Client: The target is a regulatory LuxR family protein from Pantoea.

Target sequence: MELKSTQGKKVYLTEQELSLSWLFMTGMTVNQIAYQMASPVHVIYYLKQKIMQKVGVRNNSEFILWLIHLRK

Starting antibody Fv: VH: EVQLVQSGAEVKKPGSSVKVSCKASGGSFSDAFFSWVRQAPGQGLEWMGVIIVPSGRTDYAQKFQGRVTITADESTSTAYMELSSLRSEDTAVYYCARERVILGVSTLAYWGQGTLVTVSS VL: NFMLTQPHSVSESPGKTVTISCTRSSGSIRFAYVQWYQQRPGSAPTTVIYRNSNRASGVPDRFSGSIDSSSNSASLTISGLKTEDEADYYCQSYDYNSSAYVFGGGTKLTVL

Predicted structure:
């Protein structure tokens, strides 16, 4: 899927990055996601931060807004 | 390549504190996770805690909560572990390790050479 | 909250196969991935297996990892044993209740 950052640049998310992003959009907490993915909590925080940097968002609110626009 | 060089061996009195340094080279320090693991003589590995450098978040093993402080200094590319209220059972080799995240899993992929801390009266 | 129990020692002859067990005391072994580390005498540990069964870079394919839900354990299997495999081996998992890594007690492998 071709995606655009908040600055209009092309970005590519892996299937795992897309799955993780969707879990955040559903309102799951980092702890719940960590448990579901069998990953340490601090790893999930790291992966979320790396996705957010890749798509050009600086906080959770911007990330959720970006994900909402992605679905349309 | 990632290399971790730790500070030298220390001899400490009971009740004092120790601060071990871990200077990192190679890779991006600002994206790093550093764990601290100790090994008492003839014993196994015991995880102490982790710092996520980008956020400053720390997680500590319950056993060390209140006695351990893990910090990082981006300007010197150095992670630190401080253990207070030392006891003789804290005698161990202390390792820093940089985590590597692969497929949503973190491994302790790069290790320092270890720092012997001896606590004796 | 949970412990990982390993045998204290195992031994086997060169060319043979050894399996080192790692049993989780509470909660399912499936709740977190298991890593395996090798520590040769006088050295820091190195990663052998991550994510239950994936070999780390440079690790020979005679090393394999698995988990078994029925015995609630992980296993490290080393086939075609070589004298260079003589080391201590540690399993490691993650405890969500305490946000902490947990190591097994370690297993000394002797190659006779």
């Amino acid at each position: 899927m071709e995606l655009k950052s908040t600055q209009g640049k092309k970005v590519y998310l892996t299937e795992q990055e897309l799955s993780l992003s969707w879990l955040f959009m559903t309102g799951m907490t980092v702890n719940q996601i960590a448990y579901q993915m069998a990953s340490p909590v601090h790893v999930i925080y790291y992966l979320k931060q790396k996705i957010m940097q890749k798509v050009g968002v600086r906080n959770n609110s911007e990330f959720i807004l970006w994900l909402i626009h992605l679905r349309k | 390549e990632v290399q971790l060089v730790q500070s030298g061996a220390e001899v400490k009195k009971p009740g004092s504190s120790v601060k071990v340094s871990c200077k990192a080279s190679g890779g991006s320090f600002s994206d790093a996770f550093f764990s601290w693991v100790r090994q008492a003589p003839g014993q196994g590995l015991e995880w102490m805690g982790v710092i996520i450098v980008p956020s400053g978040r720390t997680d500590y093993a319950q056993k060390f909560q209140g006695r351990v402080t893990i910090t990082a200094d981006e300007s010197t590319s150095t992670a630190y572990m401080e253990l207070s209220s030392l006891r003789s059972e804290d005698t161990a080799v202390y390792y820093c390790a940089r985590e590597r995240v692969i497929l949503g899993v973190s491994t302790l992929a790069y290790w320092g050479q270890g720092t012997l801390v001896t606590v004796s009266s | 909250n949970f412990m990982l129990t390993q045998p204290h020692s195992v031994s086997e002859s060169p060319g043979k196969t050894v399996t080192i067990s790692c049993t989780r005391s509470s909660g399912s072994i499936r709740f977190a991935y298991v890593q395996w580390y090798q520590q040769r005498p006088g050295s820091a540990p190195t990663t052998v297996i991550y994510r239950n069964s994936n070999r780390a870079s440079g690790v020979p394919d005679r090393f394999s990892g698995s988990i078994d839900s029925s015995s609630n354990s992980a296993s490290l299997t080393i086939s075609g044993l070589k004298t260079e495999d003589e080391a201590d081996y540690y399993c490691q998992s993650y405890d969500y209740n305490s946000s902490a890594y947990v190591f097994g007690g370690g297993t000394k492998l002797t190659v006779l």

Consultant: All the structures and binding effects discussed here are computed predictions rather than measurements.

Client: Number each chain sequentially, with H: and L: for the binder's heavy and light chains and no prefix for the target. How does the first round, H:E99L/L:Y33F, fare?

Consultant: It scores below the starting design, which stays. In that design, H:Glu99 hydrogen-bonds to His42 and L:Tyr33 rests against Ala38. The variant has no reliably predicted pose, so its contacts are unknown. Leucine cannot make the hydrogen bond, which is a plausible cost, but the loss of the tyrosine hydroxyl may also matter.

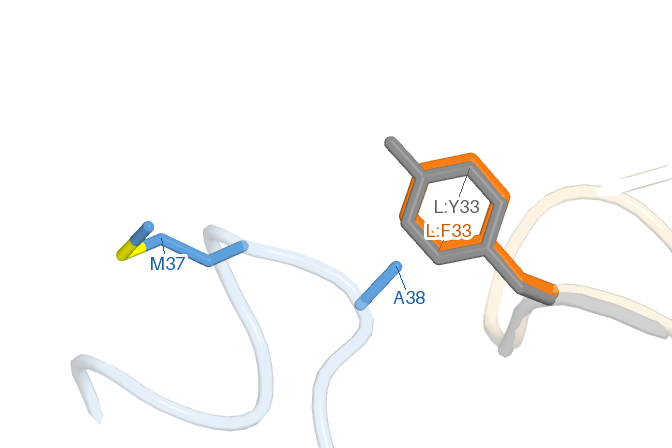
L:Y33F near Met37 and Ala38, overlaid on the earlier pose, with the old side chain gray, the new one orange and target residues blue. Only one of the repeated predictions is pictured each time, with dashes for its possible hydrogen bonds; the text follows the consensus of the predictions, so the two can differ.

Client: What about H:F33I/H:S106Y?

Consultant: That scores far above the start and becomes the best design so far. In CDR-H1, H:Ile33 keeps the phenylalanine's contacts with His42 and Tyr46 but gives up Val43. In CDR-H3, where serine only grazes Val43, H:Tyr106 lies against Ser39 and Pro40. H:Asp31 gains a backbone hydrogen bond to Tyr46 and H:Leu103 reaches Gln16 and Met37, while L:Tyr96 leaves Ala38. The loops may fit better overall, though neither substitution can be credited alone.

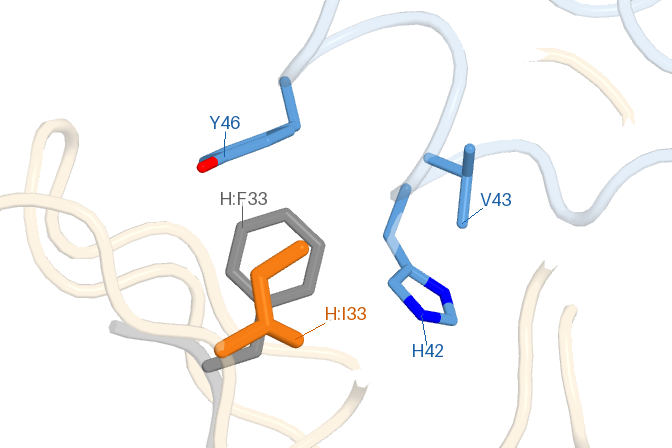
H:F33I with target residues His42, Val43 and Tyr46.

Client: And H:Y106F/L:Y101E on that design?

Consultant: It scores far below the best design so far and is dropped. H:Phe106 keeps Pro40 but trades Ser39 for Val43. In CDR-L3, L:Tyr101 sits against Pro40 and His42, which glutamate hardly reaches, and H:Ile33 also loses His42. A charge beside the nonpolar proline ring may be costly, as may the missing hydroxyl at H:106.

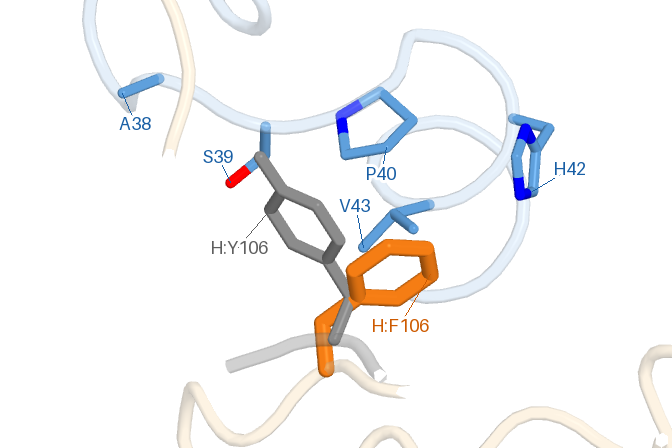
H:Y106F beside Ser39, Pro40, His42 and Val43 of the target.

Client: What happens with H:Y106F/L:Y94S?

Consultant: This pair also scores far below the best design so far and is set aside. L:Tyr94 ordinarily covers Pro40 and Val41 and hydrogen-bonds to the Val41 backbone. Serine is probably too short to do the same, but the variant's placement is too uncertain to tell. Since this round shares H:Y106F with the previous one, that substitution could contribute to both drops.

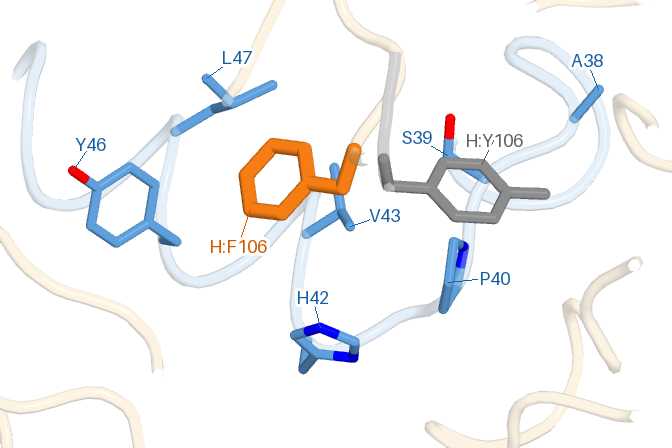
H:Y106F with nearby target residues, including Ser39, Pro40, Val43 and Tyr46.

Client: How does H:P54M/L:F31R do?

Consultant: It scores above the best design so far, and both substitutions carry forward. In CDR-H2, H:Pro54 touches Tyr46, whereas the longer, flexible methionine extends along the target helix to Gln49, Lys50 and Gln53. It may suit the aliphatic stems of those polar side chains. In CDR-L1, arginine leans on Tyr35 just as phenylalanine does. This round does not separate their contributions.

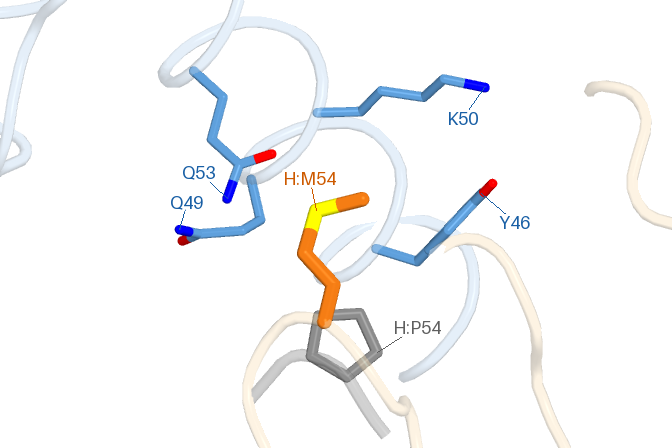
H:P54M with Tyr46, Gln49, Lys50 and Gln53 of the target.

Client: What does H:M54T/L:Y101K give?

Consultant: A variant that scores far below the best design so far, so neither substitution is kept. Threonine replaces the methionine's packing along the helix with a hydrogen bond to Gln49. L:Lys101 only brushes Pro40 and His42, where tyrosine fits closely. Added contacts from H:Tyr106 to Val43 and L:Tyr96 to Ala38 evidently do not compensate. Charges of both signs at L:101 now accompany large drops, though always alongside another substitution.

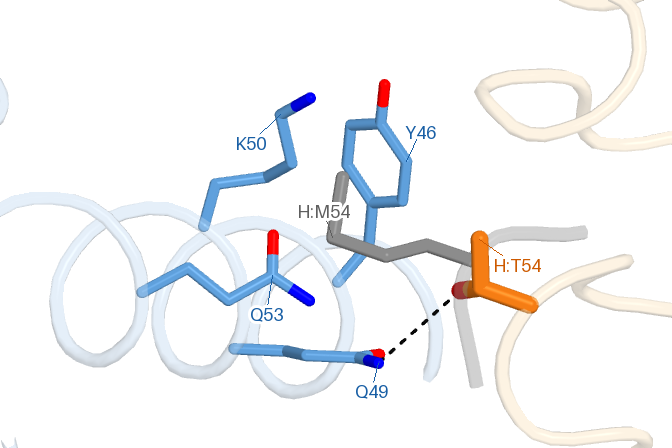
H:M54T beside target residues Tyr46, Gln49, Lys50 and Gln53.

Client: And H:D31Y/H:D59N?

Consultant: It scores about level with the best design so far, which stays. The hydrogen bond from H:31 to Tyr46 survives, as it uses the binder's backbone. H:Asp59 skims His42, while asparagine has no lasting target contact. Hydrogen bonds appear from H:Arg57 to Tyr45 and from L:Tyr101 to His42, but L:Tyr94 loses its packing against Val41.

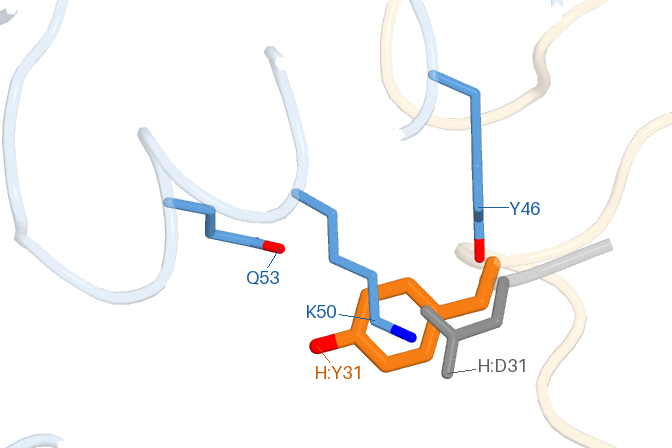
H:D31Y with target residues Tyr46, Lys50 and Gln53.

Client: What about H:D59N/L:Y33R?

Consultant: Again it scores about the same, and nothing carries forward. Arginine takes over the tyrosine's contact with Ala38, and H:Asn59 again has no steady partner on the target. H:Met54 exchanges Gln53 for Tyr46, while L:Arg31 and L:Tyr101 gain hydrogen bonds to Tyr35 and His42, respectively. Extra hydrogen bonds need not improve predicted binding, perhaps because they replace bonds to water.

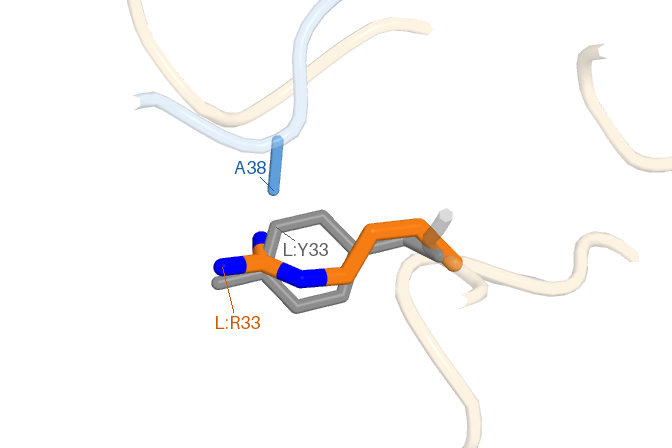
L:Y33R next to the target's Ala38.

Client: How does L:Y33L/L:Y101V compare?

Consultant: It scores roughly even with the best design so far and is not adopted. Leucine still meets Ala38. Valine gives up the tyrosine's contacts with Pro40 and His42, and H:Tyr106 loses Ser39. The ring at L:101 therefore looks dispensable here. If that position contributes to the earlier drops, introducing charge is a likelier cause than losing packing.

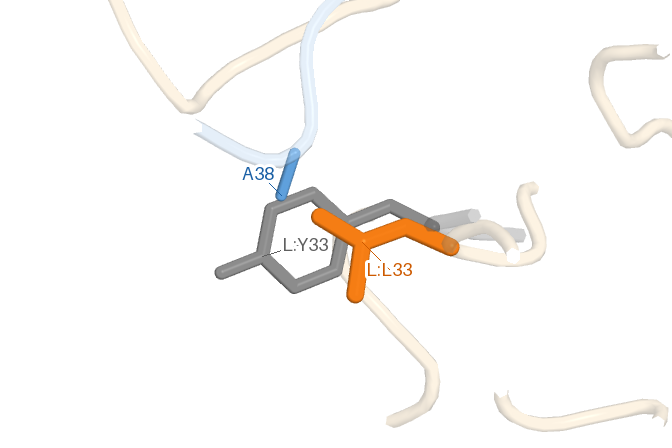
L:Y33L next to the target's Ala38.

Client: And H:V101I/L:S99F?

Consultant: The result is essentially a tie, so the best design so far stands. Isoleucine at H:101 covers Val43 and Tyr46, as valine does. Phenylalanine at L:99 settles against Val41, which serine scarcely reaches. H:Met54 adds Tyr46, and L:Tyr101 hydrogen-bonds to His42. The contacts do not explain why these additions bring no gain.

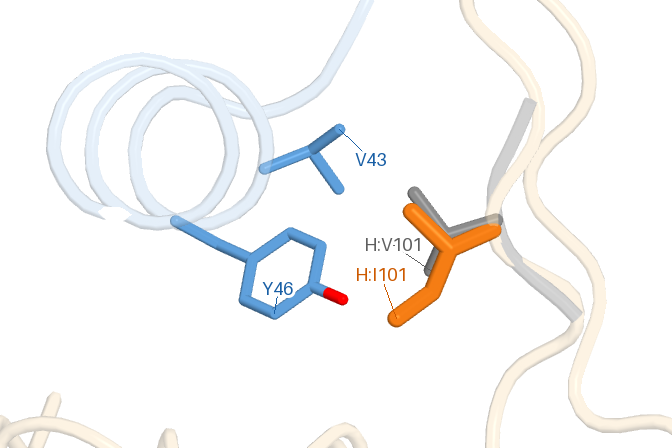
H:V101I with target residues Val43 and Tyr46.

Client: What comes of H:V50D/H:E99D?

Consultant: It scores far below the best design so far and is discarded. Both original residues engage His42: H:Val50 by packing, H:Glu99 by packing and a hydrogen bond. No dependable pose emerges for the variant. By inference, aspartate at H:99 may be too short for that bond, while aspartate at H:50 puts a charge where a nonpolar group meets the ring.

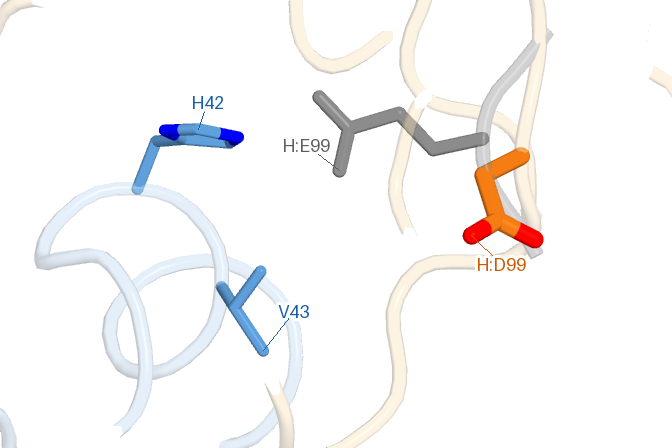
H:E99D near the target's His42 and Val43, overlaid on the earlier pose.

Client: How about H:I33V/H:R57K?

Consultant: That scores on a par with the best design so far, which is retained. The smaller H:Val33 keeps Tyr46 but loses His42, and lysine lies against Tyr45 as arginine does. H:Tyr106 gains packing and a hydrogen bond at Ala38, the latter to its backbone, while H:Met54 shifts from Gln53 to Tyr46. These conservative substitutions appear tolerated together.

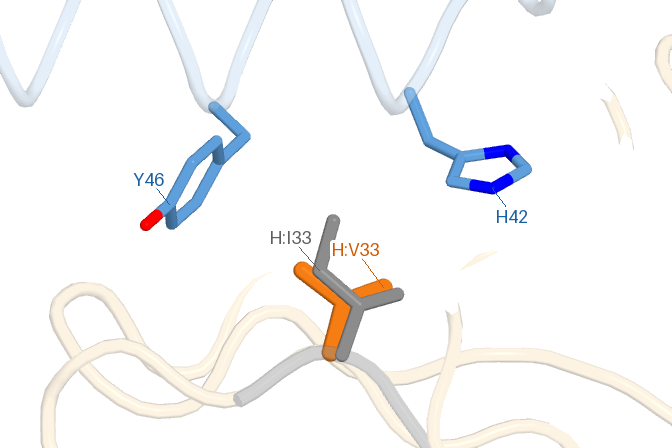
H:I33V with target residues His42 and Tyr46.

Client: And H:D31W/H:R57Q?

Consultant: It scores about the same and is not carried forward. Tryptophan keeps the backbone hydrogen bond to Tyr46 and spreads over Tyr46, Lys50 and Gln53. However, H:Met54 loses Lys50 and Gln53, so one side chain may simply take over surface from another. H:Gln57 still touches Tyr45, suggesting that this contact needs no positive charge.

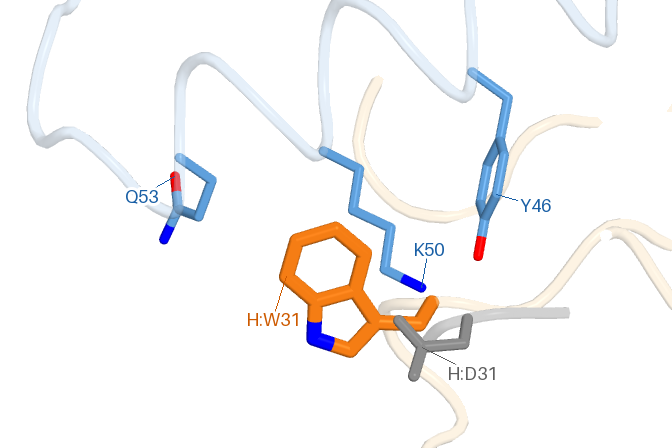
H:D31W beside Tyr46, Lys50 and Gln53 of the target.

Client: What does L:R31F/L:S99M do?

Consultant: It scores level with the best design so far, or nearly so, and that design stays. Phenylalanine, the starting residue at L:31, rests on Tyr35 as arginine does. Methionine reaches Val41 more fully than serine, and H:Tyr106 adds Ala38. Arginine thus seems unnecessary at L:31, unless the methionine masks its loss.

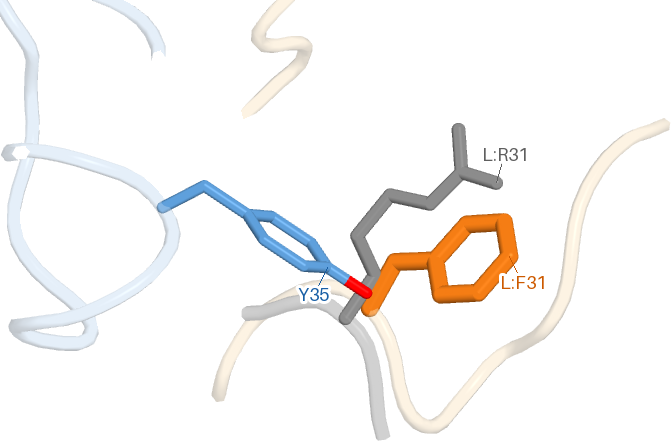
L:R31F next to the target's Tyr35.

Client: And H:D59Q/H:Y106S?

Consultant: This variant scores above the best design so far and replaces it. H:Gln59 lacks even the aspartate's faint contact with His42. Restoring serine at H:106 gives up Ser39 and Pro40 for a light touch on Val43, and H:Leu103 loses Met37 and Leu47. Meanwhile L:Arg31 hydrogen-bonds to the Tyr35 backbone, L:Tyr96 regains Ala38, and L:Tyr101 hydrogen-bonds to His42. The light chain may seat better, but contacts at the substituted positions do not explain the gain.

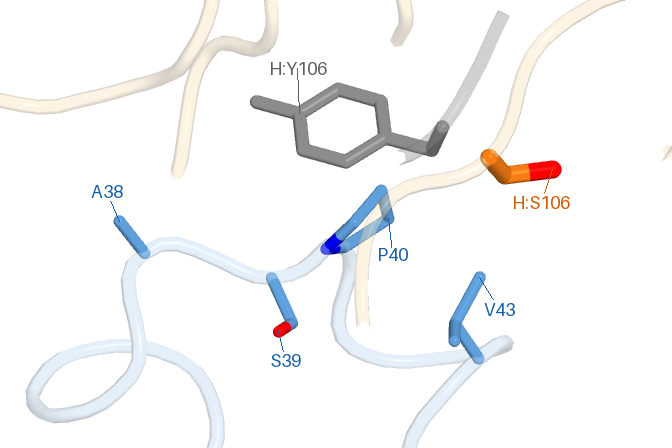
H:Y106S with target residues Ala38, Ser39, Pro40 and Val43.

Client: Which design is best overall?

Consultant: That last one. It carries H:F33I/H:P54M/H:D59Q/L:F31R, scores far above the start and has a confidently predicted interface.

Final sequence: VH: EVQLVQSGAEVKKPGSSVKVSCKASGGSFSDAIFSWVRQAPGQGLEWMGVIIVMSGRTQYAQKFQGRVTITADESTSTAYMELSSLRSEDTAVYYCARERVILGVSTLAYWGQGTLVTVSS VL: NFMLTQPHSVSESPGKTVTISCTRSSGSIRRAYVQWYQQRPGSAPTTVIYRNSNRASGVPDRFSGSIDSSSNSASLTISGLKTEDEADYYCQSYDYNSSAYVFGGGTKLTVL

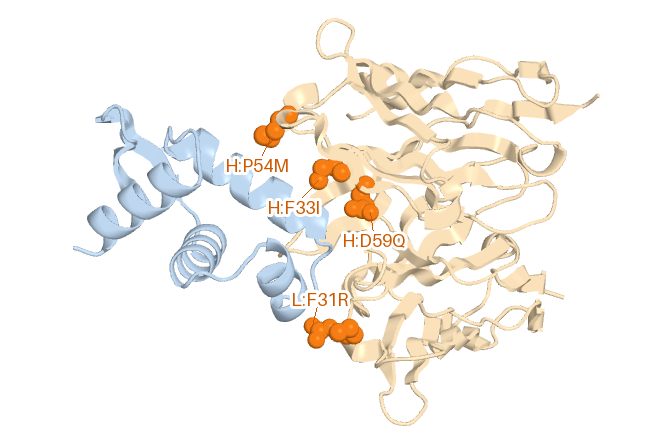
The final complex, with the target pale blue, the binder pale orange and side chains that differ from the start as orange spheres.

Client: So what does this target want from a binder?

Consultant: The predictions favor surrounding His42 with nonpolar packing from H:Val50 and H:Ile52 and hydrogen bonds from H:Glu99 and L:Tyr101. Around Tyr46 they favor branched aliphatic side chains at H:33 and H:101, with methionine at H:54 reaching on to Gln49 and Lys50. H:Asp31 forms a salt bridge with Lys50, though aromatic replacements appear tolerated.

On the light chain, L:Tyr94 and L:Tyr96 combine ring packing with hydrogen bonds to the target backbone between Ala34 and Val41, although L:Tyr96 is never varied. Positions H:57, L:31, L:33 and L:99 look permissive, and H:106 needs no large side chain.

The predictions disfavor variants that replace H:Glu99, put charge at H:50 or L:101, shrink L:Tyr94 to serine, or carry H:Phe106 or H:Thr54. Each warning comes from paired substitutions, so individual blame is uncertain. Overall, they favor preserving the chemistry around Pro40, His42 and Tyr46 over simply adding contacts.